# Designing a minibinder against an HxlR family regulator

A protein surface that mixes nonpolar side chains with charged ones poses a chemical problem: a binder must cover the former without stripping water from the latter and leaving them unpaired. The site considered here, on an HxlR family transcriptional regulator from Actinomycetes, is such a mixture, spread across helices, strands and loops.

Target sequence: MDTDQVRGRWDATKGACPTRQVLGRIGDTWTMLVISTLEKHGTLRHGRLTSIIEGITQKMLTQTLRHLERDGIVQRDVVPTVPVTVSYTLTPLGLSLAAAVATMRTWAYDHMDEIATARDEYDAKL

Starting binder, with 66 residues in three helices: SYSERMAKRVIAKSKELLKDMPKRPGENVLRAVEEEAEKAGKKGDEDLLIRILNFAKNSAENARDQ

Co-folded model of the target and the binder:
Amino acid sequence: MDTDQVRGRWDATKGACPTRQVLGRIGDTWTMLVISTLEKHGTLRHGRLTSIIEGITQKMLTQTLRHLERDGIVQRDVVPTVPVTVSYTLTPLGLSLAAAVATMRTWAYDHMDEIATARDEYDAKL
Amino acid sequence: SYSERMAKRVIAKSKELLKDMPKRPGENVLRAVEEEAEKAGKKGDEDLLIRILNFAKNSAENARDQ
């Protein structure tokens, strides 16, 4: 078996393909923002993530971090201080994913004027 | 190659930047830097190497804020 066999293992057009769950999770806005924030700021505690990401609730951040930890994208560290300190850091896999996320974000920034024009034209036809 | 030498410099600089971080978060950041910089260097992806160095720099700066 070689690397081509490994690349052919997954097909997201198939309903049972496990990569669908990962792709759907990554497409979530909160997930992309958490990954980007950890890339930009490095290791952060839960409270810092909540303060940086406007609009995220504590519940949503906790759920997002749990999903990212389960997928091996984020590492949670418990430090035995009083009170206990918990920090989150991108793993190597997470840092690799953050680069892909940044590419998508740059595309959006570069094309928002074109998108806005298209929206205005569509809305004018209503 | 040039990019592989750049990757080694990124790793060395990152070790210096991260030396005062708490042990476990610092080790985790450095592991991510080492693995991803090596891959980026082999690919010749200099823009990614710059992003990886910034990740280490920002990690060190923000670790002091807890």
């Amino acid at each position: 078996m070689d690397t081509d066999q490994v690349r052919g293992r997954w097909d997201a057009t198939k309903g049972a393909c496990p990569t669908r769950q990962v792709l759907g999770r990554i497409g979530d806005t909160w997930t992309m923002l958490v990954i980007s924030t950890l890339e930009k700021h490095g290791t952060l505690r839960h409270g810092r993530l909540t303060s940086i990401i406007e609009g995220i609730t504590q519940k949503m951040l906790t759920q997002t971090l749990r999903h990212l930890e389960r997928d091996g994208i984020v590492q949670r560290d418990v430090v035995p201080t009083v009170p206990v300190t918990v920090s989150y850091t991108l793993t190597p896999l997470g840092l690799s994913l953050a680069a892909a996320v940044a590419t998508m974000r740059t595309w959006a920034y570069d094309h928002m004027d074109e998108i806005a024009t298209a929206r205005d034209e569509y809305d004018a036809k209503l | 190659s040039y990019s592989e030498r750049m990757a080694k410099r990124v790793i060395a600089k990152s070790k210096e930047l991260l030396k005062d971080m708490p042990k476990r978060p610092g080790e985790n950041v450095l592991r991510a830097v080492e693995e991803e910089a090596e891959k980026a260097g082999k690919k010749g992806d200099e823009d990614l190497l710059i992003r990886i160095l910034n990740f280490a720099k920002n990690s060190a700066e923000n670790a002091r804020d807890q």

All structures and effects on binding are computational predictions, with no measurements behind them. Each variant is compared with the parent sequence, the best design up to that point, which stays in place unless a variant improves on it.

## F55->I

This substitution is computed to be unfavorable. In the parent, F55 on the binder's third helix rests against target E39, L90 and L95; with isoleucine, no reliable binding arrangement emerges. The smaller, branched side chain probably cannot cover the surface that the flat ring spans.

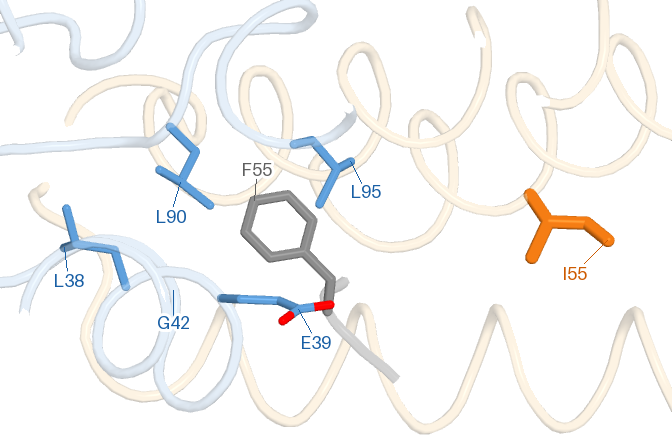
F55->I overlaid on the parent's pose near target E39, L90 and L95, with the old side chain gray, the new one orange and target residues blue. The close-ups each come from a single predicted structure, whose polar contacts are dashed; only those that persist from model to model count as bonds in the text.

## R24->W, V33->M and E36->F

The three together are computed to be unfavorable, and the binder's placement becomes uncertain. All lie on its second helix, where R24 meets target D77, V33 grazes target L95, and E36 lies against target P92, L95 and S96. Added bulk or the loss of arginine beside an aspartate could be responsible.

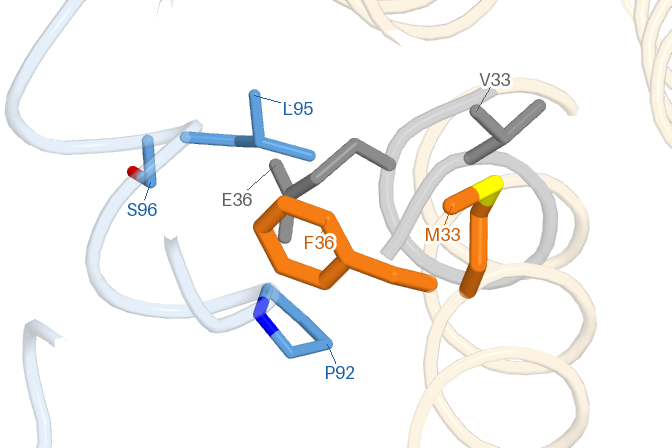
E36->F and V33->M with target P92, L95 and S96.

## R31->H, R51->K and S59->T

This variant is also computed to be unfavorable. Binder R51 forms a salt bridge with target E39 in the parent, while R31 brushes target Q75 and P92, and S59 the target's H41–T43 loop. Lysine keeps the charge but lacks arginine's broad hydrogen-bonding group. With no dependable model of the complex, however, the cause remains open.

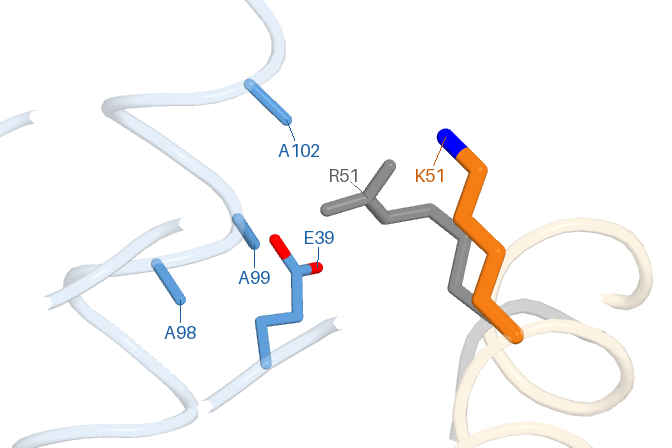
R51->K near target E39, A98, A99 and A102.

## P25->M

The substitution is computed to be favorable, and the variant becomes the parent sequence. Proline, early in the binder's second helix, touches target T43; the longer, flexible methionine keeps that contact and reaches target V79, which plausibly explains the gain.

The rest of the interface adjusts. Binder L48 picks up target A99, F55 meets target G42, and S59 hydrogen-bonds to the backbone of target T43. In exchange, binder R24, N28 and N62 lose packing against target D77, T89 and H41, respectively.

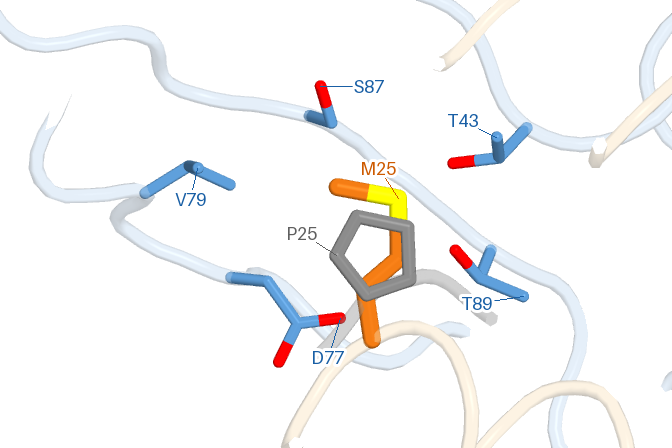
P25->M with target T43, D77 and V79.

## M21->F, K39->E and R51->Q

Here the change is computed to be strongly unfavorable, with no well-defined complex. In the parent, binder M21 and K39 only skim target T43 and S96. Glutamine at binder position 51 cannot preserve the salt bridge to target E39, a likely cost, although the other substitutions may contribute.

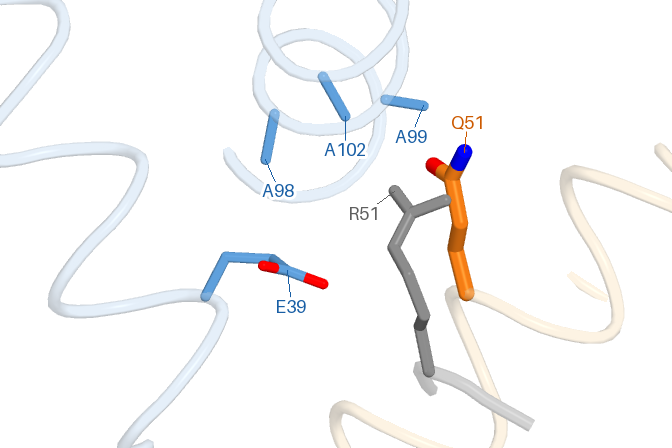
R51->Q near target E39, A98, A99 and A102.

## E35->Q

The effect is computed to be roughly neutral, so the parent is retained. Both glutamate and glutamine at this position on the binder's second helix lean on target P92. The contact apparently depends on their similar shape more than on charge.

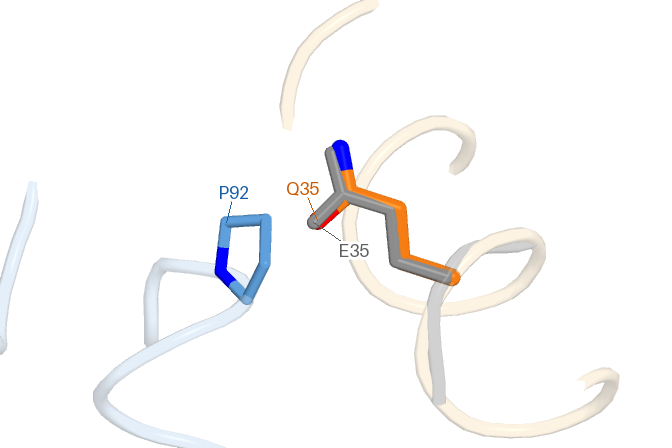
E35->Q beside target P92.

## R31->K, V33->I and N62->K

This set is computed to be highly unfavorable. Binder R31 lies against target P92 in the parent, V33 is at the margin of target L95, and N62 hydrogen-bonds to the backbone of target H41 and T43. The variant cannot be placed reliably. Lysine may be a poor replacement for a short amide fitted to a loop, but that substitution is not tested alone.

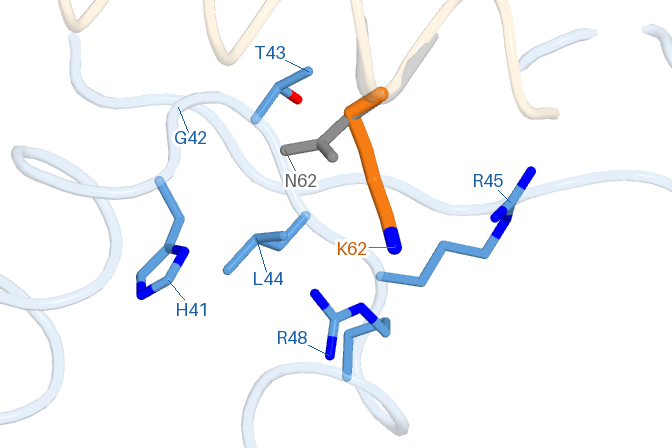
N62->K overlaid on the parent's pose near target H41, G42, T43 and R45.

## M25->H, A32->W and D65->Y

These substitutions are computed to be very unfavorable, leaving the binding mode unresolved. Binder A32 sits against target P92 and L95, where tryptophan may simply not fit. Histidine also puts a polar ring where binder M25 covers target T43 and V79. Binder D65 has no persistent contact to lose.

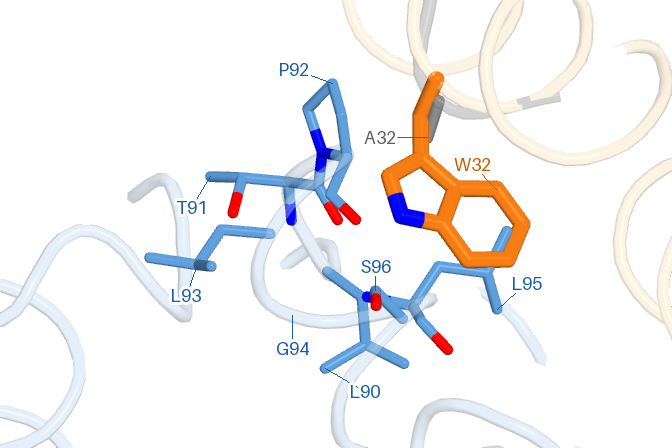
A32->W overlaid on the parent's pose near target L90, P92 and L95.

## P22->T, M25->F and N28->Q

The combination is computed to be markedly unfavorable and yields no trustworthy pose. In the parent, binder P22, in a loop, touches target V79, M25 covers target T43 and V79, and N28 hydrogen-bonds to target D77. A looser loop, a rigid ring or a longer amide could each disturb the fit along the target's strands.

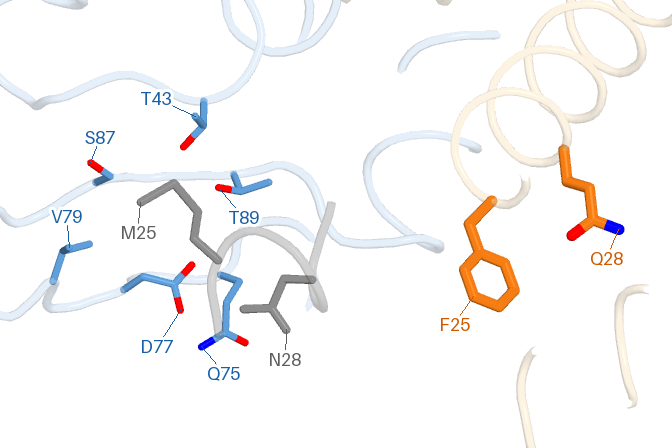
M25->F and N28->Q overlaid on the parent's pose near target T43, D77 and V79.

## L30->F, G41->A and L53->G

This variant is computed to be strongly favorable and becomes the parent. None of these binder positions contacts the target consistently, before or after, so contacts do not explain the gain. Alanine generally suits a helix better than glycine, and the other two substitutions may alter how the second and third helices pack together. Their individual contributions are unknown.

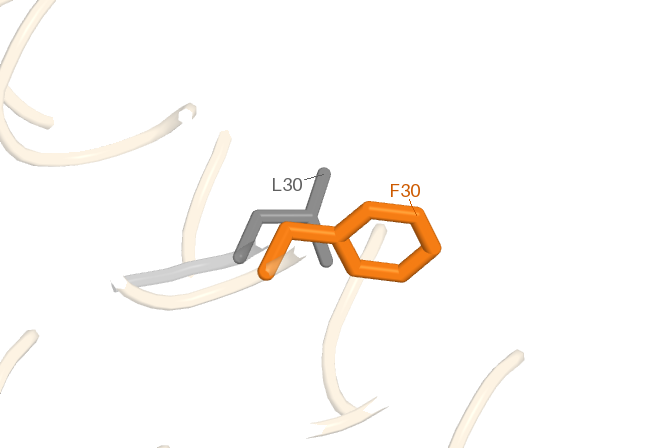
L30->F, with no target residue close enough to be drawn.

## R31->A, E35->I and L48->E

Together these are computed to be strongly unfavorable. Alanine at binder position 31 keeps only a slight touch on target P92, while isoleucine at 35 maintains its contact there. Glutamate at 48, on the binder's third helix, still meets target A99 but brings a negative charge near target E39. The salt bridge from binder R24 to target D77 also disappears.

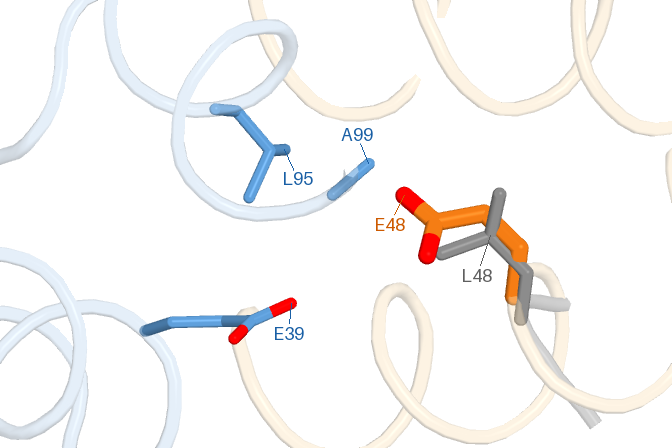
L48->E with target E39, L95 and A99.

## L48->E

Alone, this substitution is computed to be strongly unfavorable, so it could account for the preceding result. Like leucine, glutamate contacts target A99, but its carboxylate suits that nonpolar surface poorly and is probably repelled by target E39.

Binder N28, E36 and R51 gain contacts with target D77, P92 and A102, respectively, evidently without compensating. Binder M25 and N28 lose target D77 and Q75, and N62 loses its hydrogen bond to the backbone of target T43.

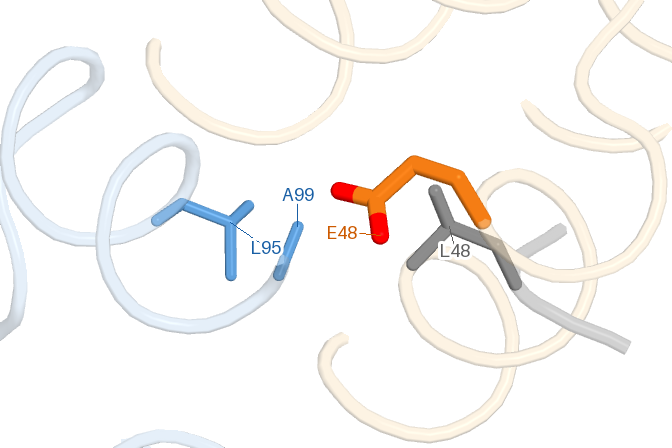
L48->E beside target L95 and A99.

## R24->Y, V29->Y and R51->K

The outcome is computed to be highly unfavorable, with no convincing bound arrangement. Both of the parent's arginine salt bridges are affected: binder R24 to target D77, and binder R51 to target E39. Tyrosine also adds bulk where binder V29 only grazes target T43 and T89. These possible costs cannot be separated.

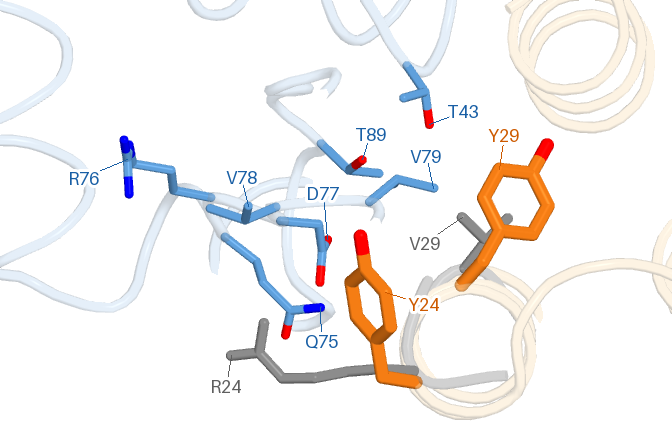
V29->Y and R24->Y overlaid on the parent's pose near target T43, D77 and T89.

## S59->E

This single substitution is computed to be very unfavorable, and the binder no longer has a well-defined position. S59, on its third helix, hydrogen-bonds to the backbone of target T43. Glutamate is longer, charged and unable to donate a hydrogen bond, so it probably cannot nestle against the loop as serine does.

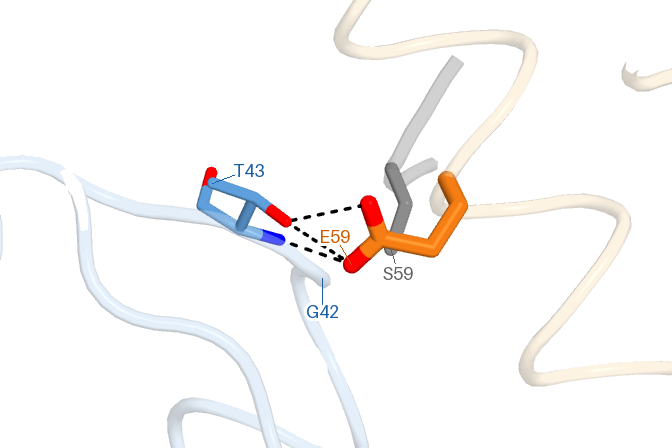
S59->E beside target G42 and T43.

## Y2->P, R31->A and K57->I

The set is computed to be favorable and is carried forward as the parent. Binder positions 2 and 57, on the first and third helices, make no lasting target contact in either form. R31->A reduces the contact with target P92, suggesting that the arginine is dispensable. Binder F55 now also reaches target T89, which may help, but no single substitution can be credited.

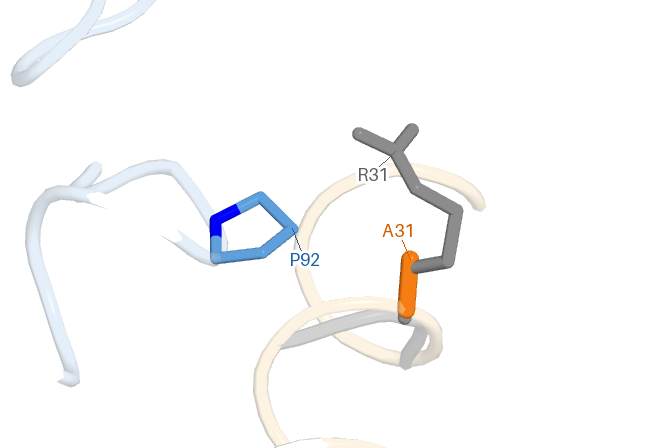
R31->A near target P92.

## L48->E

In this parent, too, the substitution is computed to be strongly unfavorable. Glutamate retains leucine's contact with target A99 and again approaches target E39. Binder R51 gains target A102, while R24 loses its packing on target Q75 and its hydrogen bond to the backbone of target R76. The recurring penalty supports charge repulsion as an explanation.

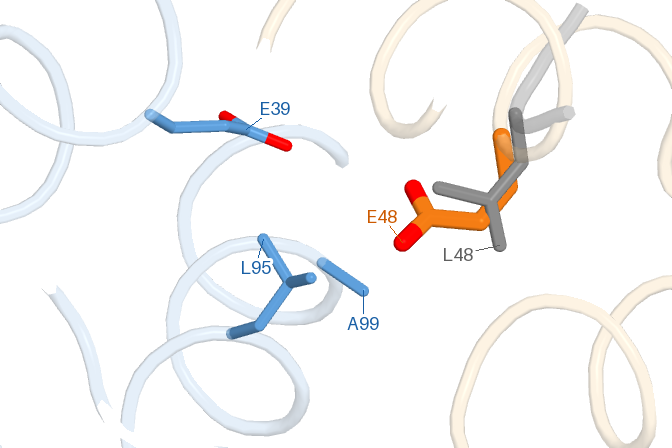
L48->E with target E39, L95 and A99.

## The resulting design and the chemistry of the site

The best design carries Y2->P, P25->M, L30->F, R31->A, G41->A, L53->G and K57->I. It is predicted to bind far better than the starting sequence, with a confidently modelled interface.

Final sequence: SPSERMAKRVIAKSKELLKDMPKRMGENVFAAVEEEAEKAAKKGDEDLLIRIGNFAINSAENARDQ

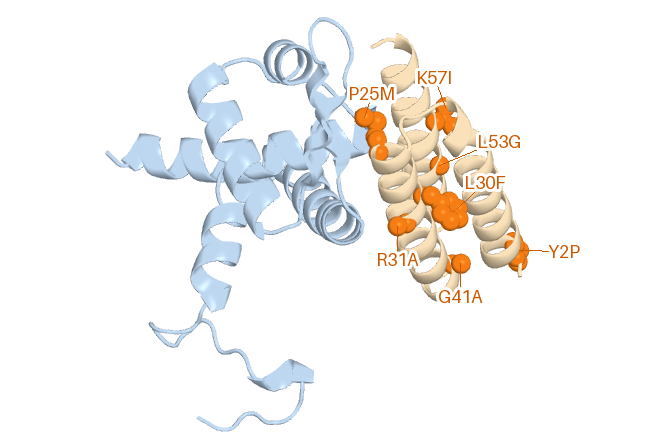
The final complex, with the target pale blue, the binder pale orange and side chains that differ from the start shown as orange spheres.

The predictions favor a nonpolar center, with the ring of binder F55 spanning target L90 and L95, and binder A32, I52 and L48 covering target P92, L95 and A99. At the strands they favor methionine over proline at binder position 25, which ends up against target T43 and D77. Binder position 35 accepts glutamate or glutamine.

Around this center, the favored design pairs binder R24 and R51 with target D77 and E39, and uses the compact polar side chains of binder N58, S59 and N62 to hydrogen-bond to the backbone of target K40, H41 and T43. Positions away from the interface also matter, perhaps by shaping the fold.

The clearest predicted liabilities are glutamate at binder position 48 or 59 and isoleucine at 55. Replacing binder R24, R51 or N62, or putting a bulky residue at 32, also looks unfavorable, although that evidence comes only from combined substitutions.